Design review of a minibinder against the Achromobacter regulator of nucleoside diphosphate kinase

The starting design is a 90-residue helical minibinder that lays its first helix across its target, the regulator of nucleoside diphosphate kinase from Achromobacter. All structures and outcomes here are computed rather than measured, and real binding may differ.

Target sequence: MNAVPQDKLITALDHARLLGMITRPATAAALPRDAIDAAQDILDSAPIIAIEEVTPDIVTMRSRLRLLNDNGTELLVTLCYPADANLAQGQVSVLSPLGLSLLGSRQGQRITWTAPNQTEHAGTIEEIVYQPEAAGDTTA

Starting design: SDALEDIQFIVDILYQMGAAYYPGEEKLSKAFDNDPENRKYLADQIKKIRDLPSFLKFRKEGDKILDKFEKGEITFKEFLKEMEEAYKRN

Computed backbone of the complex, before any changes:
Amino acid sequence: MNAVPQDKLITALDHARLLGMITRPATAAALPRDAIDAAQDILDSAPIIAIEEVTPDIVTMRSRLRLLNDNGTELLVTLCYPADANLAQGQVSVLSPLGLSLLGSRQGQRITWTAPNQTEHAGTIEEIVYQPEAAGDTTA
Amino acid sequence: SDALEDIQFIVDILYQMGAAYYPGEEKLSKAFDNDPENRKYLADQIKKIRDLPSFLKFRKEGDKILDKFEKGEITFKEFLKEMEEAYKRN
Repeated sequence: MNAVPQDKLITALDHARLLGMITRPATAAALPRDAIDAAQDILDSAPIIAIEEVTPDIVTMRSRLRLLNDNGTELLVTLCYPADANLAQGQVSVLSPLGLSLLGSRQGQRITWTAPNQTEHAGTIEEIVYQPEAAGDTTA
Repeated sequence: SDALEDIQFIVDILYQMGAAYYPGEEKLSKAFDNDPENRKYLADQIKKIRDLPSFLKFRKEGDKILDKFEKGEITFKEFLKEMEEAYKRN
């Protein structure tokens, strides 16, 4: 049994919040242009789904997941909004290269991102250990 | 893949955890240098992978360097440099 790779799927709430962040002057002024452009591309192209239609295998905002490289090295990461980024708690901003690659991706999917030093990395979303929607968290 | 690639995978993910969108290398260095909890977090992640075959050749030196970093005896930049040098010697 194998999972077929899927296009990104984004909840209406995540879409609205991220769109507001990258378009409002006060918040957008602090963001790199390439992060804004990458986020806009995702928001323009990804299908928008209702919260009730979210399946547990989709990475949504505040989801926690295990990210695994080809050597078996893994990190537990939580996808968050920029203000909540926190190194010691493993919280990765959605506007980072890794965060943009994670949002809307599926469990089992191999994702890639370009690190600050221009190194290409890849990882597999091994397991989503917490998704607010699956847990019934309506404040997501 | 080799030990440096695995360390770089961890470090590059942590670059993205330390700030709102894309922390500069200097801000990440300060996050480790100023916060023992962040140093412990990185050290704990590296401890999980030090038994991989790619690490075994320099593990004694690597463990010593990692202990100094976790205790704050060397900076984050010094830690990365010492790990790279130890790897190249072995």

Along binder helix 1, F9, I10 and I13 lie against target strand residues including L67, T73, L75 and W113, while M17 sits among target V77, L87 and V92. Binder D6, D12 and Q16 supply hydrogen bonds. From helix 3, binder N38 and Y41 meet target L87 and A88, and binder I49 reaches target T73.

1. Q16E changes a helix 1 glutamine that hydrogen-bonds to target S96 and the backbone of target L98. The prediction is that this is probably a better binder, and it becomes the incumbent. The glutamate keeps both bonds, adds one to target W113 and touches target P97 and P116. A carboxylate is a good acceptor for the tryptophan NH, which may explain the gain.

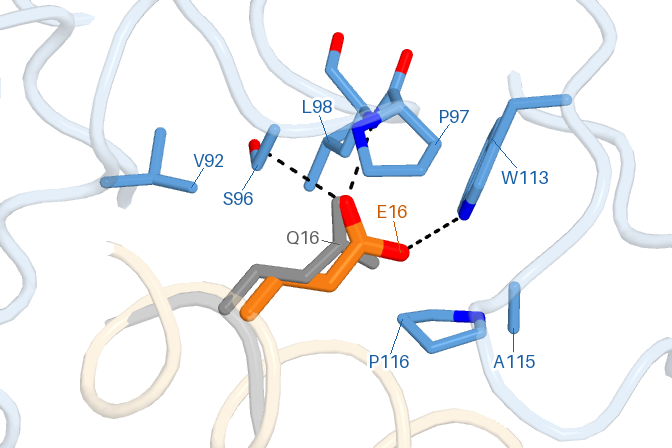
Q16E near target S96, P97, L98, W113 and P116, with the old side chain gray, the new one orange and target residues blue. Throughout, dashed lines are the polar contacts of just the one model drawn; only those that persist from model to model count as bonds in the text.

2. Y15M+E16W+M17H replaces three neighbors in helix 1. Binder Y15 rests on target P116, E16 bonds to target S96, L98 and W113, and M17 lies among target V77, L87 and G90 to V92. This mutant is predicted to bind far less avidly than the incumbent and is dropped. It has no reliable placement on the target, so contacts cannot explain the loss, and no single substitution can be blamed.

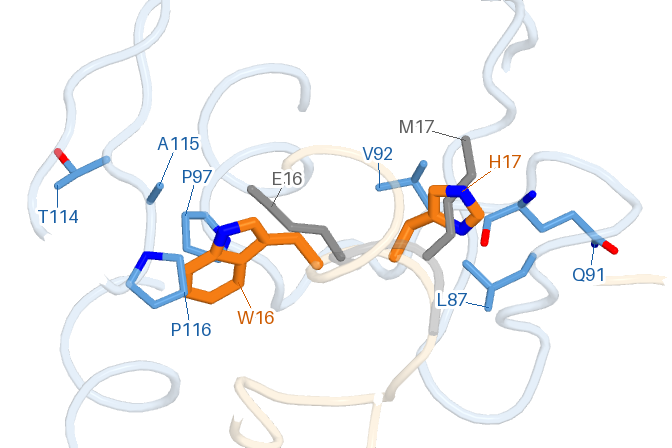
E16W and M17H with target L87, Q91, V92, P97 and P116.

3. L52K alters a binder loop leucine that only grazes target N71 and T73. In terms of predicted binding, it is an improvement over the incumbent and is carried forward. The lysine hydrogen-bonds to target T73 and the backbone of target N71, and binder E5 gains a bond to target N71. A long, flexible donor seems to suit this polar turn better than a hydrocarbon does.

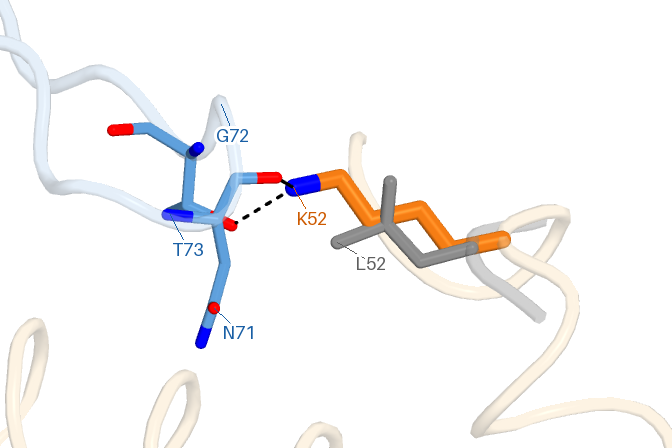
L52K beside target N71, G72 and T73.

4. Y15E substitutes the helix 1 tyrosine that rests on target P116. The computed result is a much worse binder, and the incumbent stands. The mutant cannot be positioned with confidence, which leaves the cause open. Aromatic rings stack well on proline, and that contact may matter with these particular neighboring residues.

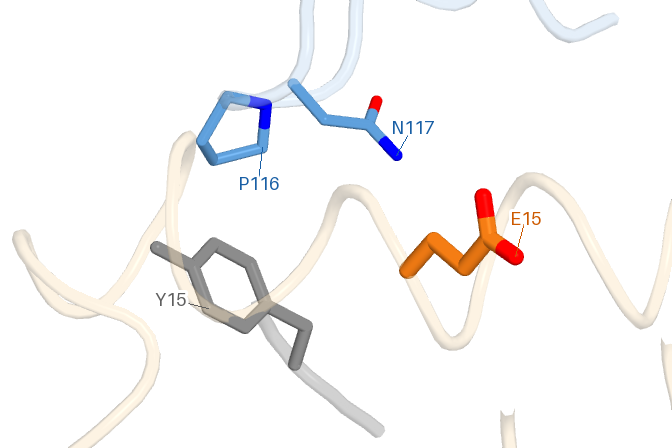
Y15E, laid onto the earlier design's pose, with target P116 and N117.

5. D12N neutralizes a helix 1 aspartate that hydrogen-bonds to target N117 and H121 and touches target A115. The expected effect on affinity is detrimental, so D12 stays. The asparagine bonds to target H121 and W113, but binder F9, I13 and E16 all lose contacts with that tryptophan. Either the missing charge or this rearrangement could be responsible.

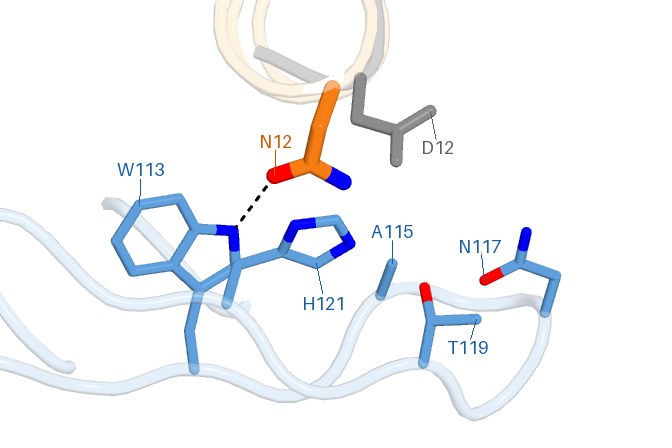
D12N among target W113, A115, N117 and H121.

6. M17L exchanges the helix 1 methionine, which in the incumbent contacts target L87, G90, Q91 and V92. As modelled, this is probably a worse binder, and it is set aside. Leucine keeps all those partners and also reaches target V77, so the contacts do not explain the result. The unbranched methionine may simply follow the shape of the site better.

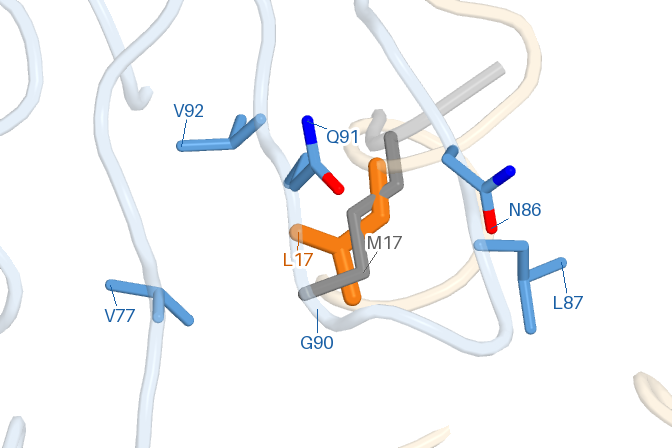
M17L with target V77, L87, G90, Q91 and V92.

7. E16G removes the side chain that bonds to target S96, L98 and W113 and lies against target P97 and P116. The mutant is expected to bind less avidly than the incumbent and is not kept. Glycine makes only a backbone-to-backbone hydrogen bond with target S93, and binder D12 loses its bond to target N117. The vacated site is the likely cost, perhaps along with glycine's low helix propensity.

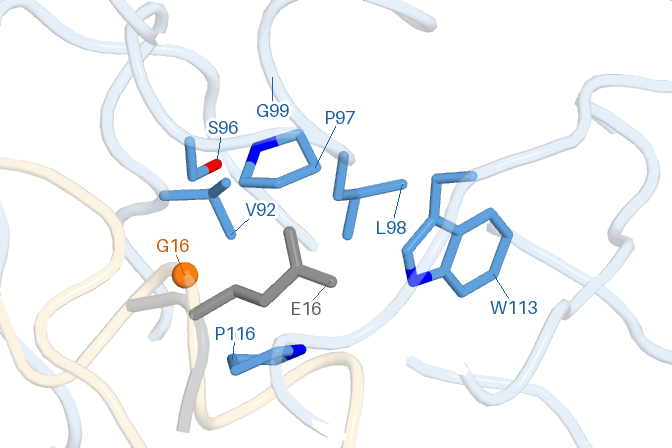
E16G near target S96, P97, L98, W113 and P116.

8. M17P puts proline in place of the methionine lying against target L87 and G90 to V92. For predicted binding this is a step backward, and M17 remains. Proline touches only target L87 and Q91, while binder E16 loses its bond to target W113 and its contacts with target P97 and P116. Being short and lacking a backbone NH, proline plausibly underfills the site and disturbs the helix.

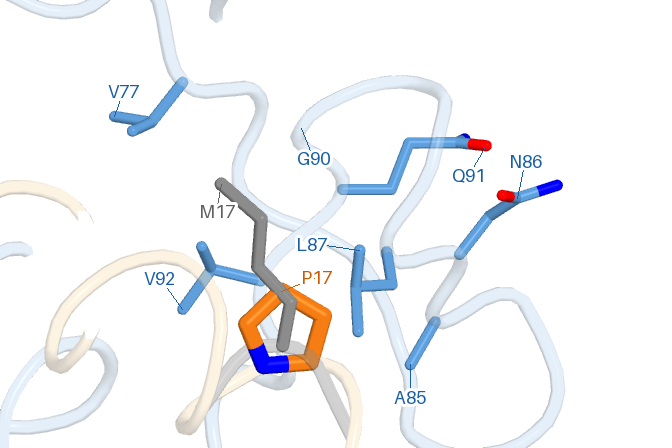
M17P beside target V77, L87, G90, Q91 and V92.

9. F9V changes the helix 1 phenylalanine that covers target L67, N69, T73 and W113. The prediction is a far worse binder, and it is discarded. Valine touches target N69, N71 and H121, while binder E5 and D6 lose hydrogen bonds around the target's N69 to T73 turn. The large ring probably both buries the strand surface and holds those polar neighbors in position.

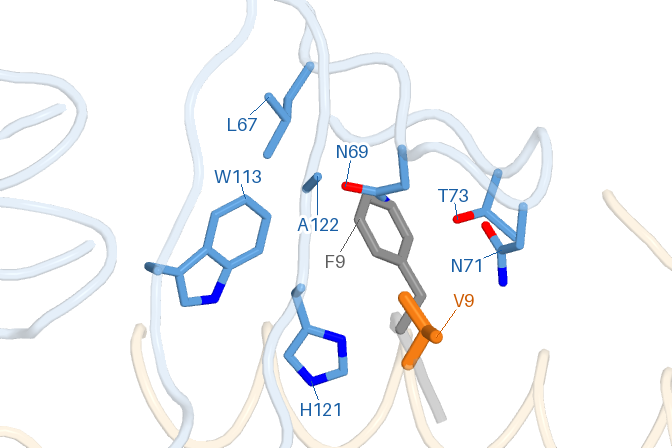
F9V with target L67, N69, N71, T73, W113 and H121.

10. M17Y introduces an aromatic ring where methionine meets target L87 and G90 to V92. The computed effect on affinity is strongly detrimental, and the incumbent is unchanged. Tyrosine contacts only target N86 and L87, and binder E16 loses its bond to target W113. The rigid ring appears unable to settle against the strand as methionine does.

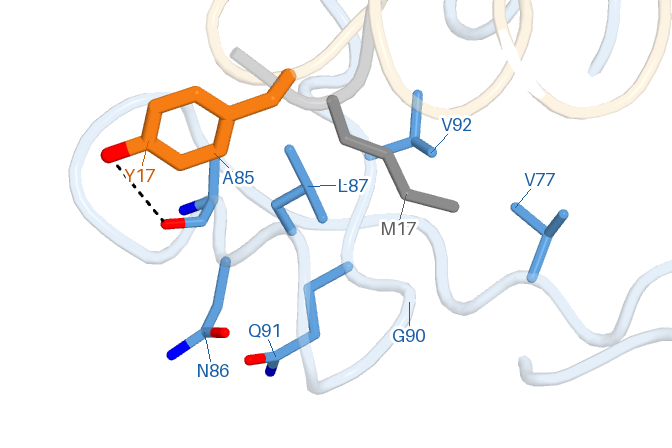
M17Y among target N86, L87, G90, Q91 and V92.

11. Y15E+E16Q+G18V changes three positions in helix 1. Binder Y15 touches target P116, E16 bonds to target S96, L98 and W113, and G18 has no consistent partner. The combination is predicted to be a better binder and becomes the incumbent. Binder E15 still touches target P116, and V18 just brushes target L87. The restored Q16 lies against target P97, L98 and W113 and bonds to the backbones of target L98 and T114. No one substitution can be credited. Y15E alone is far worse in mutant 4, and glutamate outranks glutamine in mutant 1, so context evidently matters. Glutamine may avoid repulsion between adjacent glutamates, or replacing glycine may steady the helix.

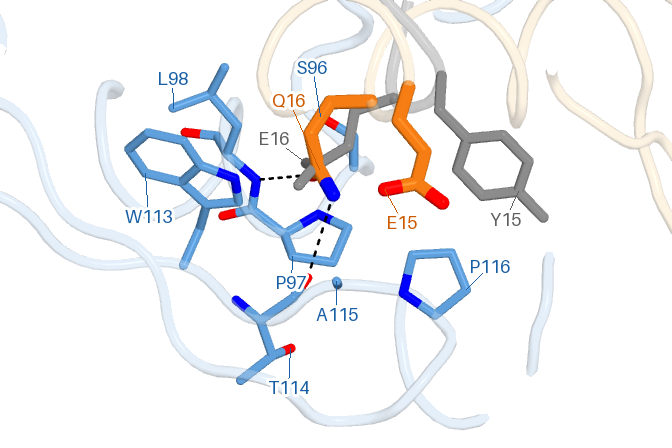
E16Q and Y15E near target S96, P97, L98, W113, T114 and P116.

12. N38W replaces a helix 3 asparagine that touches target L87 and bonds to the backbone of target A88. This mutant is predicted to bind less avidly than the incumbent and is dropped. Tryptophan contacts target Q89 instead, and binder L14, M17 and F32 all lose touch with target L87. Its bulk may pry apart the cluster around that leucine.

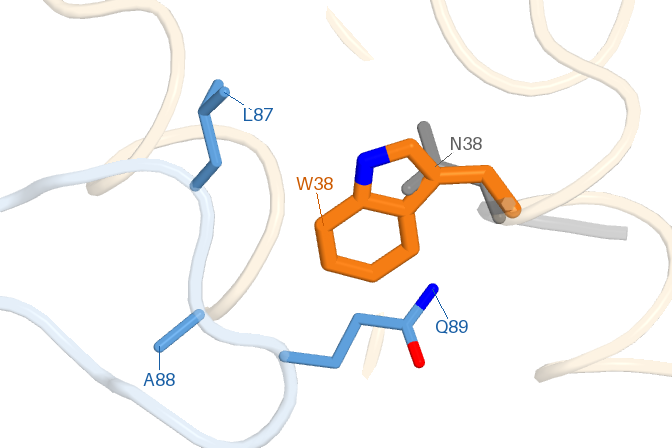
N38W beside target L87, A88 and Q89.

13. I49Q changes the helix 3 isoleucine resting on target T73. In terms of modelled binding, it is a large step backward, and I49 is retained. Glutamine keeps the contact and adds a hydrogen bond to target T73, but binder E5, D6 and F9 lose contacts with target N71, T73 and L67, respectively. The new bond may not repay the cost of burying an amide and shifting helix 1.

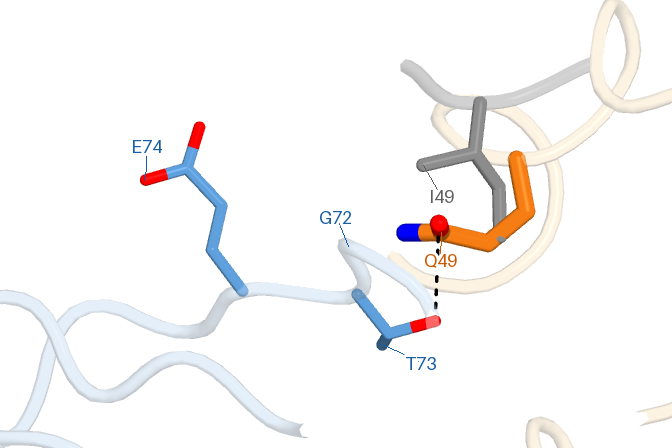
I49Q with target G72, T73 and E74.

14. E78K reverses a charge in binder helix 5, at a position with no lasting target contact. The computed result is essentially no change in binding, and the incumbent stays. Lysine finds no partner either, consistent with a site away from the interface.

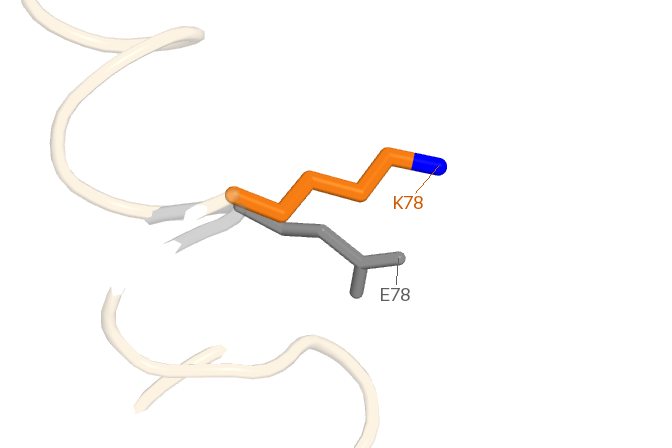
E78K, with no target residue close enough to be drawn.

15. D12L substitutes the aspartate that now lies against target H121 and hydrogen-bonds to it. The expected effect on affinity is strongly detrimental, and the mutant is set aside. Leucine still touches the histidine but cannot bond to it, and binder E15 loses contact with target P116. Together with D12N, this suggests that both hydrogen bonding and negative charge help here.

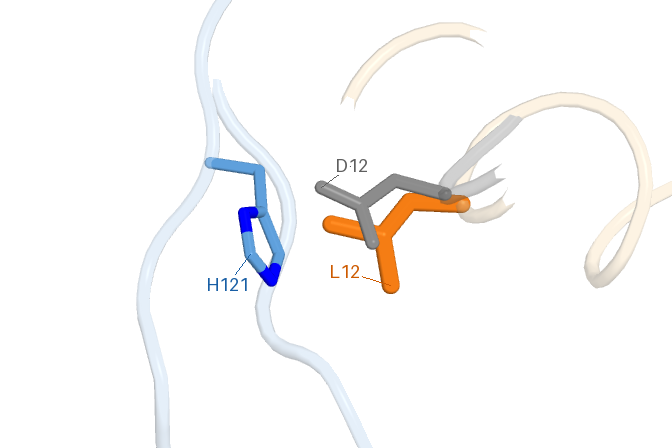
D12L next to target H121.

16. Q16R replaces the glutamine that contacts target P97, L98 and W113 and bonds to the backbones of target L98 and T114. The mutant is predicted to bind far less avidly than the incumbent and is not kept. Arginine holds the bond to target T114 and adds contacts with target S96 and P116, but gives up the bond to target L98 and the contact with target W113. The site probably prefers a hydrogen-bond acceptor, which the side chains of glutamine and glutamate offer and that of arginine does not.

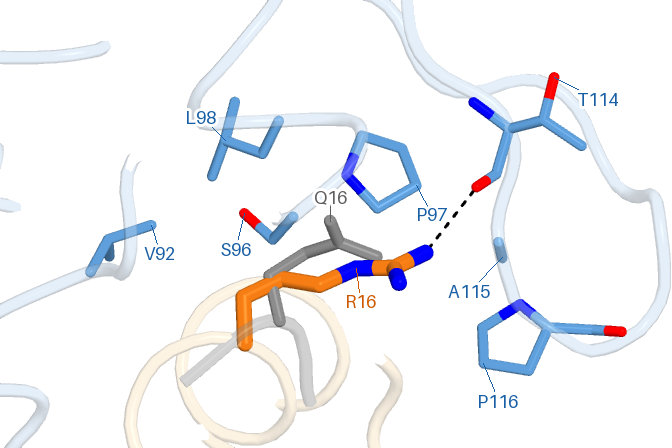
Q16R among target S96, P97, L98, T114 and P116.

17. Y41A shortens the helix 3 tyrosine that covers target L87, A88 and G90. For computed binding it is a step backward, and Y41 stays. Alanine only skims target L87 and A88. Binder N38 loses its bond to target A88, and binder Q16 loses contact with target P97 and W113. The ring likely provides buried surface and helps seat the binder.

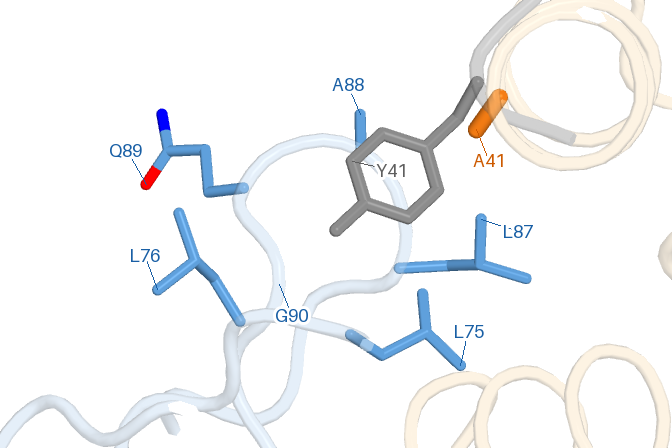
Y41A with target L75, L87, A88, Q89 and G90.

The best design overall is mutant 11, which differs from the start by Y15E+G18V+L52K, position 16 having returned to glutamine. It is predicted to bind far better than the starting design, and its interface is modelled with confidence.

Final design: SDALEDIQFIVDILEQMVAAYYPGEEKLSKAFDNDPENRKYLADQIKKIRDKPSFLKFRKEGDKILDKFEKGEITFKEFLKEMEEAYKRN

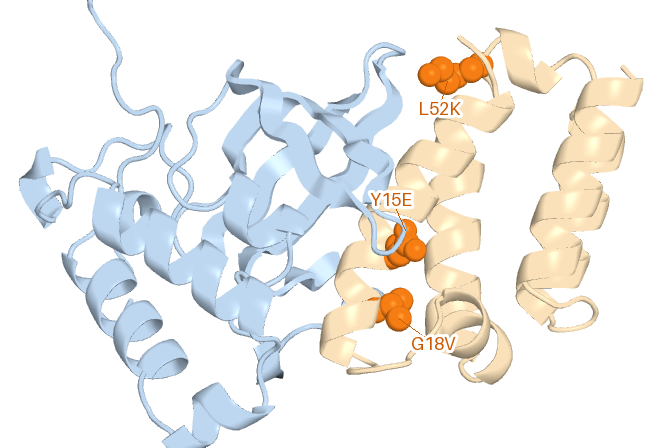
The final complex, with the target pale blue, the binder pale orange and the side chains that differ from the start as orange spheres.

The predictions favor an interface carried by binder helix 1. They call for a large ring at position 9 over target L67 and T73, and aspartate at 12 for target H121. Position 16 suits glutamine or glutamate, bonded to the backbone of target L98, and position 17 suits flexible methionine between target L87 and V92. In support, they favor a small polar residue at binder position 38 and an aromatic at 41 around target L87 and A88, with hydrophobic isoleucine at 49 and a lysine donor at 52 beside target T73.

They disfavor shrinking binder positions 9 or 41, removing the charge at 12, glycine or arginine at 16, leucine, proline or tyrosine at 17, tryptophan at 38 and glutamine at 49. Glutamate at 15 is favored only in the company of Q16 and V18, so those three are best carried together.